The target was a bacterial DUF465 domain-containing protein.

Target sequence: MYGGTRAPARPRAKQNKEVGMEPRDEELIESLLPHNPELKAAYEEHRRLDAEVDKLSSKPFLSPAEQIEKKNLQKRKLIEKDKIMRILAEHRRSQAAGERA

Starting nanobody (the binder), numbered sequentially: EVQLVESGGGLVQPGGSLRLSCAASGRTLLLGPIAWFRQAPGQEREFVAGINTYDDIPLYADSVRGRFTNSRDNSKNTLYLQMNSLRAEDTAVYYCAARGLLGSSDYDDPSSYSYWGQGTLVTVSS

All structures and binding effects described here came from computational prediction, not laboratory testing.

The first step combined R27K, L30E and L101Q. Binder Arg27 had formed a salt bridge with target Glu30, Leu101 had rested against target Glu26, Ile29 and Tyr43, and Leu30 had no lasting contact. For binding, the combination was predicted to be severely detrimental, and the starting design remained the current lead. The variant could not be placed reliably on the target. Putting polar glutamine against a partly hydrophobic surface was one plausible cause.

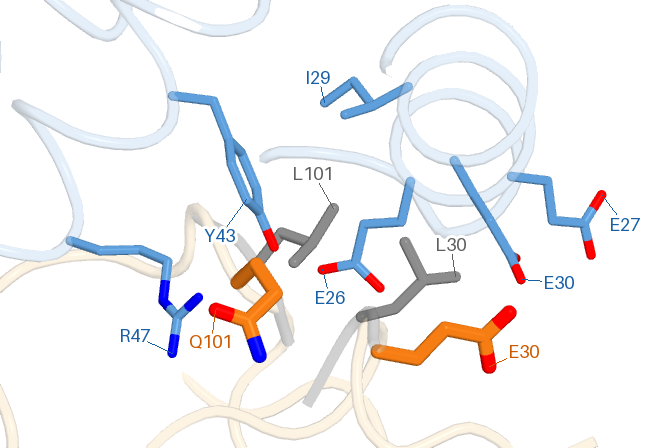
L101Q and L30E near target Glu26, Glu30, Ile29 and Tyr43, with old side chains gray, new ones orange and target residues blue. The close-ups each come from a single predicted structure, whose polar contacts are dashed; the text follows the consensus of the predictions, so the two can differ.

The second step made L31I and P33N in CDR1. Leu31 had no persistent partner, and Pro33 had only grazed target Asp50 and Asp54. With these changes, predicted recognition of the target improved, and both were kept. Ile31 remained unengaged, whereas Asn33 hydrogen-bonded to target Asp54 as the binder repositioned. Asparagine's amide, a donor that proline lacks, probably suited this acidic site.

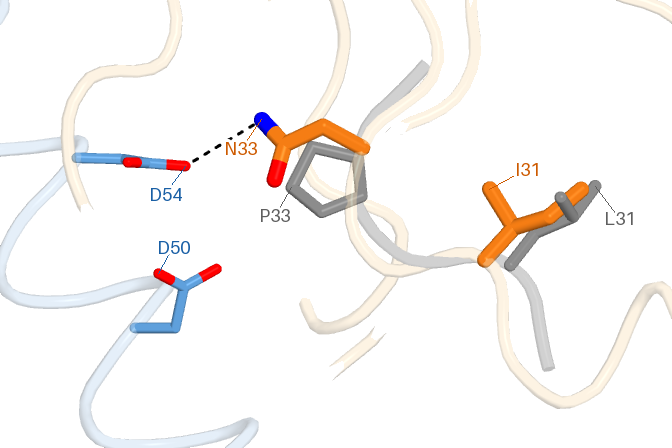
P33N and L31I with target Asp50 and Asp54.

The third step was L101F in CDR3, where leucine now lay against target Tyr43 and Arg47, with a backbone hydrogen bond to His46. The predicted verdict was improvement, and the variant became the current lead. Phe101 retained these interactions and added side-chain contact with target Ile29, His46 and Ile84. The larger ring apparently filled this hydrophobic site more completely.

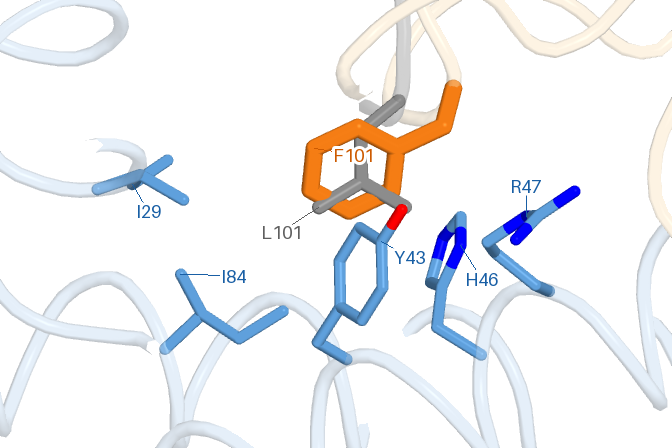
L101F with target Ile29, Tyr43, His46, Arg47 and Ile84.

The fourth step introduced R27Y, S111N and Y115R. Arg27 had paired with target Glu27 and Glu30, Tyr115 had hydrogen-bonded to target Glu26, and Ser111 had been free. The variant was predicted to bind about as before and was not retained. Tyr27 lay along both glutamates, Arg115 only skimmed Glu26, and Asn111 stayed free. The salt bridges from position 27 therefore seemed replaceable.

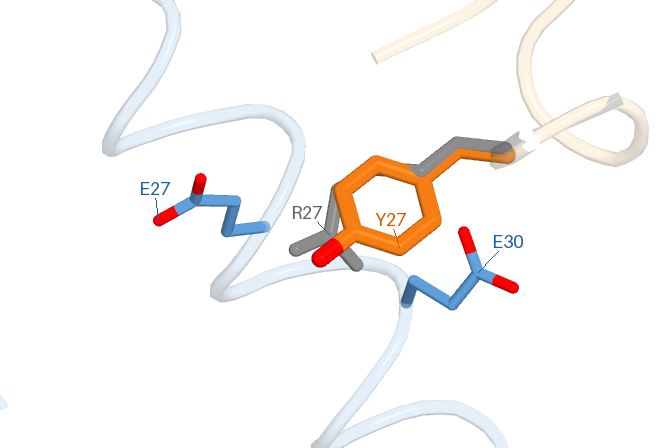
R27Y with target Glu27 and Glu30, the old binder overlaid on the new pose.

The fifth step joined N52K, S111T and Y115R. Besides Ser111 and Tyr115, this replaced CDR2 Asn52, which had hydrogen-bonded to target Asp50 and Asp54 and touched Ala51. Afterwards, the modelled hold on the target was far looser than the current lead's. Lys52 made salt bridges to both aspartates and Arg115 to target Glu26, but binder Asn33 lost its bond to Asp54. Since Y115R had been tolerated in the preceding combination and Thr111 touched nothing, the long lysine was the likeliest cause, despite its complementary charge.

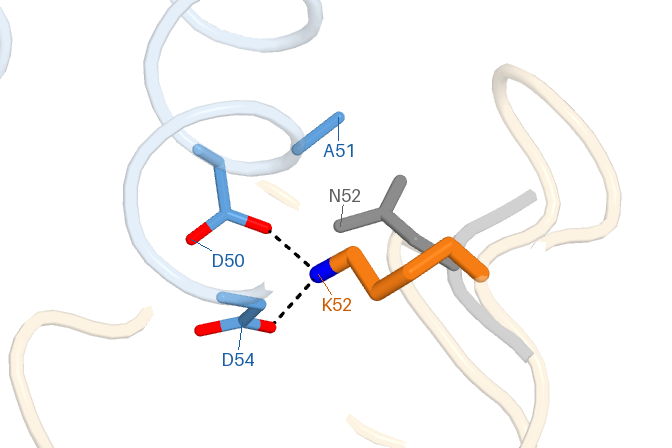
N52K with target Asp50, Ala51 and Asp54.

The sixth step made S105T, Y107V and S111E in CDR3. Ser105 had brushed the target around Val53 and Lys77, Tyr107 had covered target Asp54, Ser57 and Ser58, and Ser111 had no partner. The set was computed to be detrimental and was dropped. Thr105 engaged target Val53 and Ser57, and Glu111 paired with target Arg10. However, Val107 no longer reached Ser58 and binder Phe101 left target Ile84, losses that may have outweighed the gains.

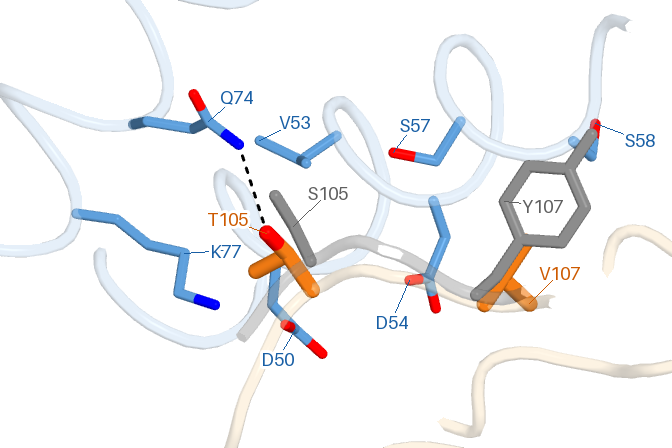
S105T and Y107V with target Val53, Asp54, Ser57 and Ser58.

The seventh step paired L30S with Y107K. Leu30 had leaned on target Glu26, and Tyr107 on target Asp54, Ser57 and Ser58. Predicted recognition deteriorated, so neither change was kept. Ser30 made only glancing contact, Lys107 gave up Asp54, and binder Leu29 left target Leu33 and Tyr43. Losing either the leucine's bulk or the tyrosine's flat ring could have been responsible.

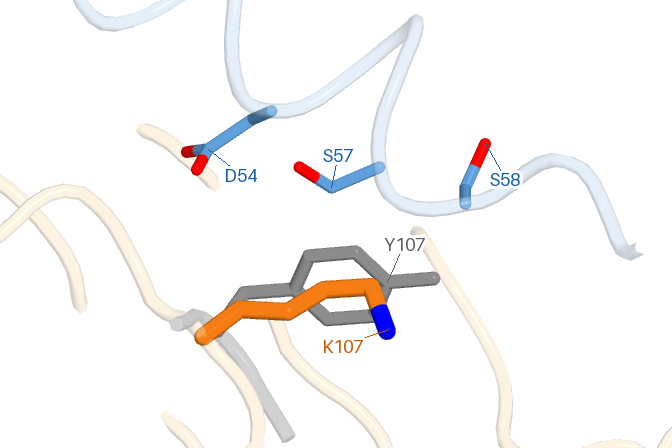
Y107K with target Asp54, Ser57 and Ser58.

The eighth step tested L30F and L102V. Leu30 had adjoined target Glu26, and Leu102 had sat against target His46 and Lys81. The computed verdict was impairment, and the current lead stood. Phe30 additionally reached target Ile29, but Val102 engaged only through backbone hydrogen bonds to target His46 and Lys77. The shorter valine may have filled its site less well.

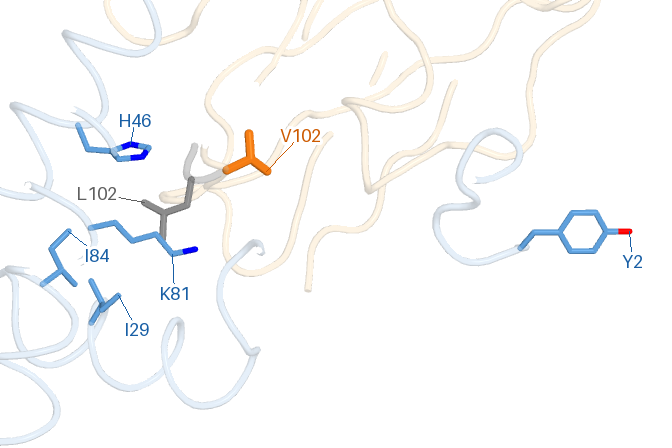
L102V with target Ile29, His46, Lys81 and Ile84.

The ninth step made Y54W and P110Y. Tyr54 had lain across target Arg47, Arg48 and Ala51, while Pro110 had no regular contact. The variant was expected to bind much as before and was set aside. Trp54 preserved the tyrosine's contacts and added target Glu44, and Tyr110 stayed unengaged. Either aromatic ring seemed to suit the long arginine side chains.

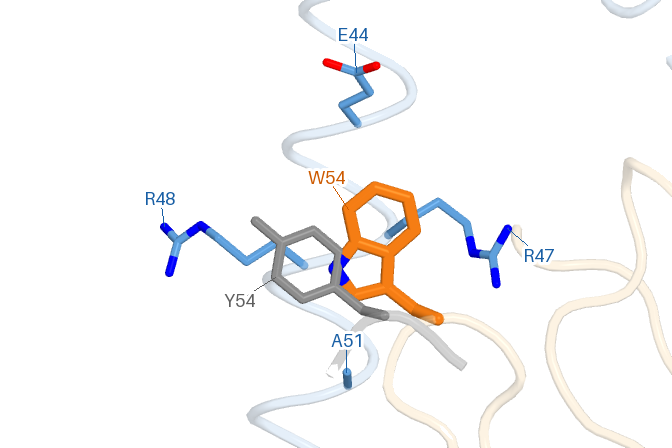
Y54W with target Glu44, Arg47, Arg48 and Ala51.

The tenth step, Y115N, replaced the tyrosine hydrogen-bonded to target Glu26. The binder was predicted to hold on about as tightly as the current lead, which stayed in place. Asn115 found no lasting partner, suggesting that this bond contributed little.

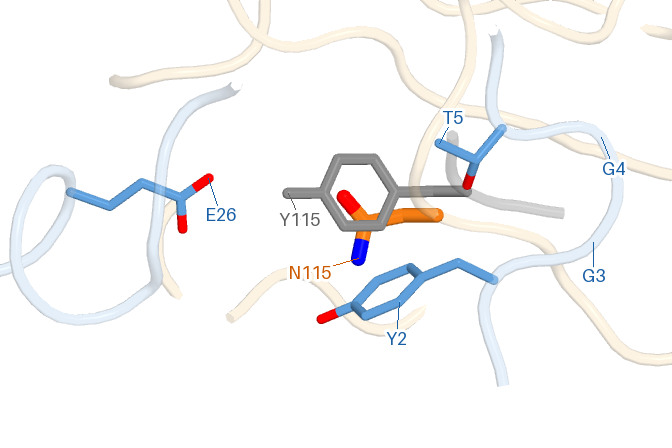
Y115N with target Glu26 and residues Tyr2 to Thr5.

The eleventh step, P110W, replaced a proline that made no sustained contact. The change was predicted to be neutral and was not adopted. Trp110 merely grazed target Pro11, so its bulk probably found little to bury against.

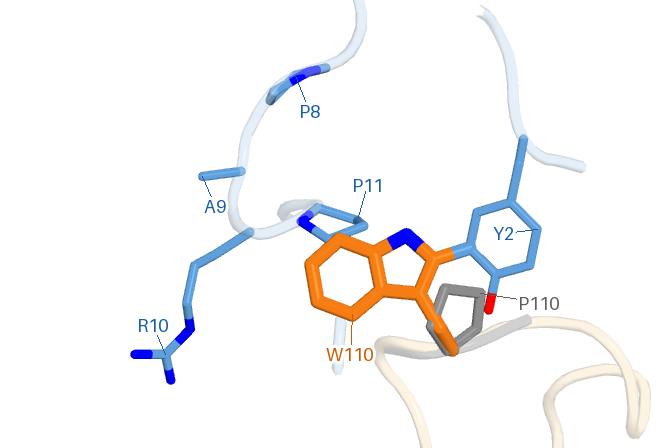
P110W with target Pro8, Arg10 and Pro11, the old binder overlaid on the new pose.

The twelfth step combined L30M, L59K and S105R. Leu30 had touched target Glu26, Leu59 had touched target Asp54, and Ser105 had made only faint contacts. Modelled recognition improved, and all three changes entered the current lead. Met30 spread over target Glu26, Ile29 and Glu30, Lys59 lay against target Asp54 and Ser58, and Arg105 met target Glu18. Binder Ser104 also gained a hydrogen bond to Glu18. Broader coverage and positive charge near acidic residues may both have helped, but no change was tested alone.

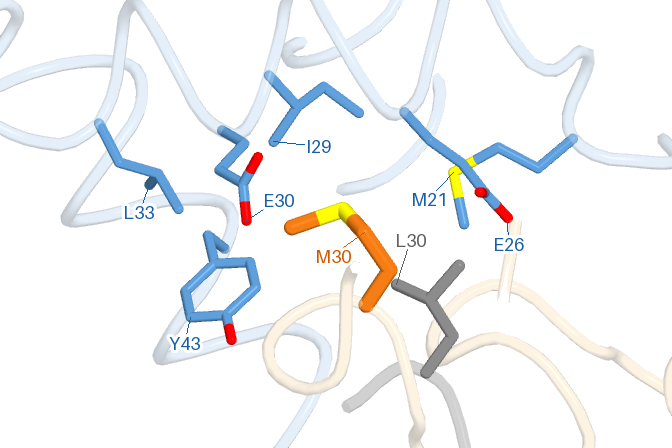
L30M with target Glu26, Ile29 and Glu30.

The thirteenth step was D55Y in CDR2, where aspartate had lightly touched target Ala51 and Lys55. The predicted verdict was impairment, and Asp55 was kept. Tyr55 pressed against both residues and hydrogen-bonded to target Glu52. These added contacts did not explain the result, although losing a negative charge near Lys55 may have mattered.

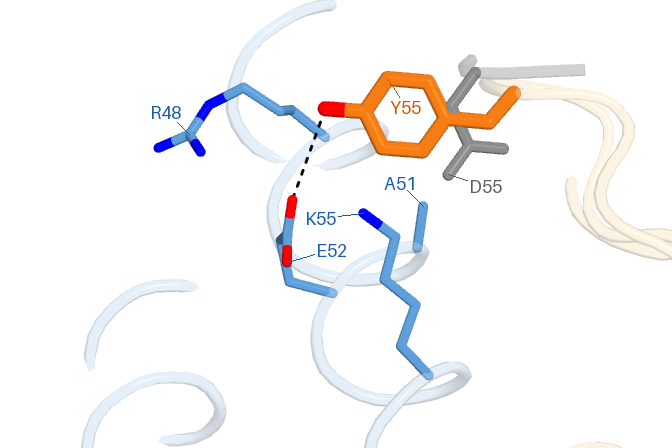
D55Y with target Arg48, Ala51, Glu52 and Lys55.

The fourteenth step made F101W and G103K. Phe101 had nestled among target Met21, Ile29, Tyr43, Arg47 and Ile84, with its backbone bonded to His46, and the Gly103 backbone had bonded to target Lys77. The variant was predicted to bind more loosely and was discarded. Trp101 lost Met21 and the backbone bond, while Lys103 kept the bond to Lys77. Tryptophan may have been oversized, or the added lysine unwelcome beside a target lysine.

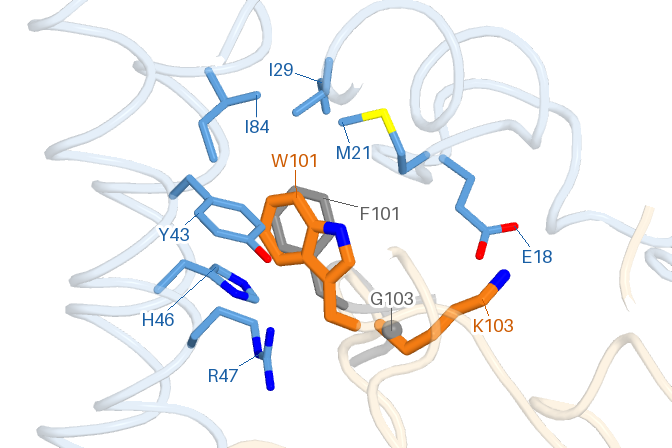
F101W and G103K with target Met21, Ile29, Tyr43, His46 and Ile84.

The fifteenth step introduced L29A and M30G. The Leu29 backbone had bonded to target Tyr43, and Met30 had covered target Glu26, Ile29 and Glu30. The predicted hold was looser than that of the current lead, which was retained. Ala29 kept its backbone bond and touched Glu30, but Gly30 lost the methionine's contacts and binder Phe101 slipped from target Ile84. The missing side chain at position 30 was a likely contributor.

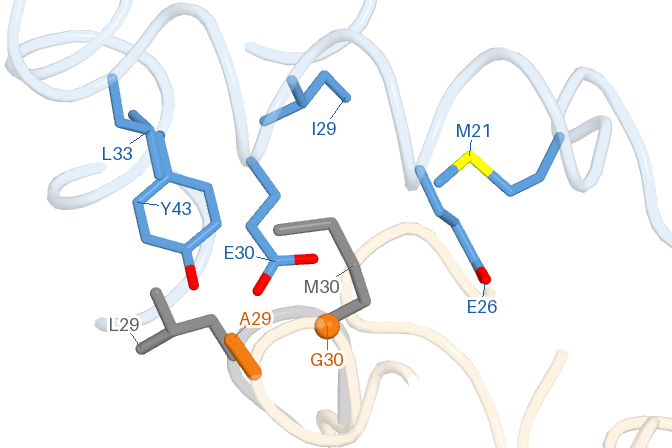
M30G and L29A with target Glu26, Ile29, Glu30 and Tyr43.

The sixteenth step made G103A, S104G and R105A. Gly103 had bonded to target Lys77, and Ser104 and Arg105 had engaged target Glu18. For predicted binding the set was neutral, and it was not carried forward. These contacts faded, as did the salt bridges from binder Arg99 to target Asp50 and Asp54. None therefore appeared essential, which also suggested that Arg105 had not driven the earlier gain.

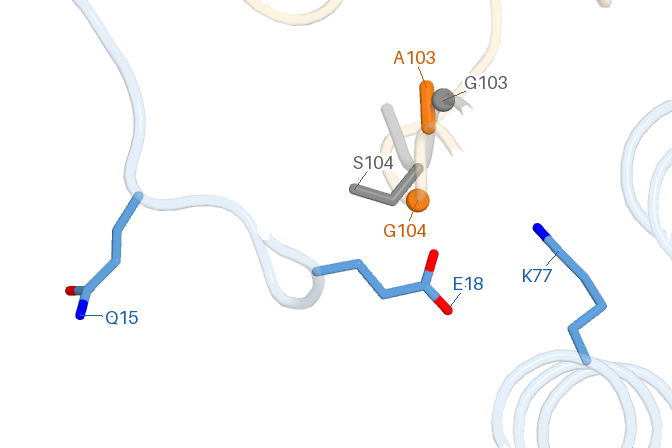
G103A and S104G with target Gln15, Glu18 and Lys77.

The seventeenth step paired Y54N with F101V. Tyr54 had spanned target Arg47, Arg48 and Ala51, and Phe101 had occupied the site around target Ile29 and Tyr43. Predicted recognition deteriorated sharply, and both changes were rejected. Asn54 engaged only Arg47, albeit with hydrogen bonds, and Val101 reached only Tyr43 and Arg47. Binder Asn33 also lost its bond to target Asp54. Removing both rings probably left too little buried surface, though their shares could not be separated.

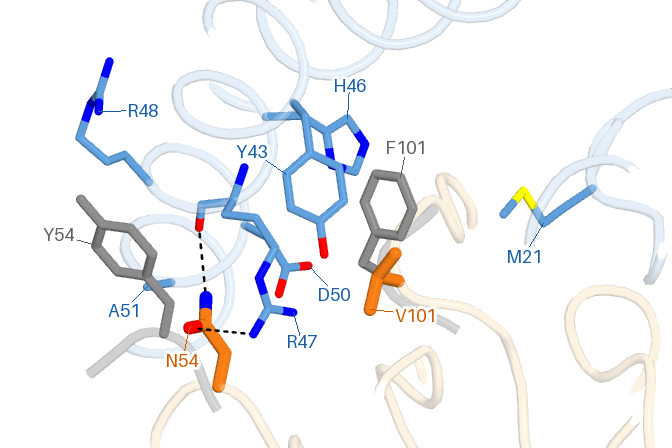
F101V and Y54N with target Met21, Tyr43, Arg47, Arg48 and Ala51.

The eighteenth step made L102V and D109G. Leu102 had touched target Met21, His46 and Lys81, and Asp109 had formed a salt bridge with target Arg12. The computed verdict was impairment, and neither change was kept. Val102 retained the leucine's partners, but Gly109 lost Arg12. Either the missing charge pair or a poorer fit of valine, which also featured in the eighth step, could have accounted for this.

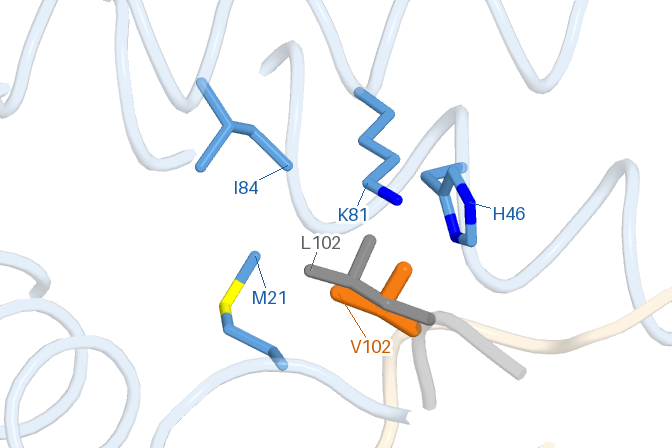
L102V with target Met21, His46, Lys81 and Ile84.

The best design overall came from the twelfth step and carried L30M, L31I, P33N, L59K, L101F and S105R. Its interface was modelled with confidence, and it was predicted to bind far better than the starting nanobody.

Final sequence: EVQLVESGGGLVQPGGSLRLSCAASGRTLMIGNIAWFRQAPGQEREFVAGINTYDDIPKYADSVRGRFTNSRDNSKNTLYLQMNSLRAEDTAVYYCAARGFLGSRDYDDPSSYSYWGQGTLVTVSS

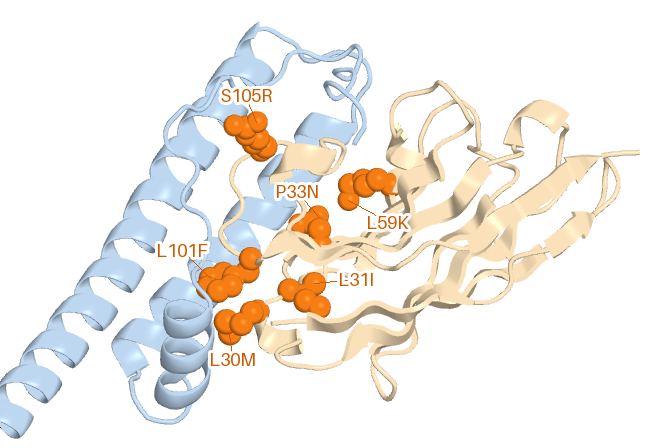
The final complex, with the target pale blue, the binder pale orange and side chains differing from the start shown as orange spheres.

The predictions most clearly favored phenylalanine at binder position 101, in the site lined by target Met21, Ile29, Tyr43, Arg47 and Ile84. Less directly, they favored leucine at 102, methionine at 30 over target Glu26, Ile29 and Glu30, an aromatic ring at 54 across target Arg47 and Arg48, and tyrosine at 107 along target Asp54, Ser57 and Ser58. Target Asp50 and Asp54 appeared best served by compact hydrogen-bond donors, namely asparagine at binder positions 33 and 52. Aspartate was preferred to tyrosine at 55 and may also have been useful at 109, whereas binder positions 27, 103 to 105, 110 and 115 tolerated some substitution. The predictions disfavored combinations that shrank the hydrophobic and aromatic side chains, replaced Phe101 with tryptophan, or put lysine at 52. Extra contacts or salt bridges alone did not ensure better predicted binding.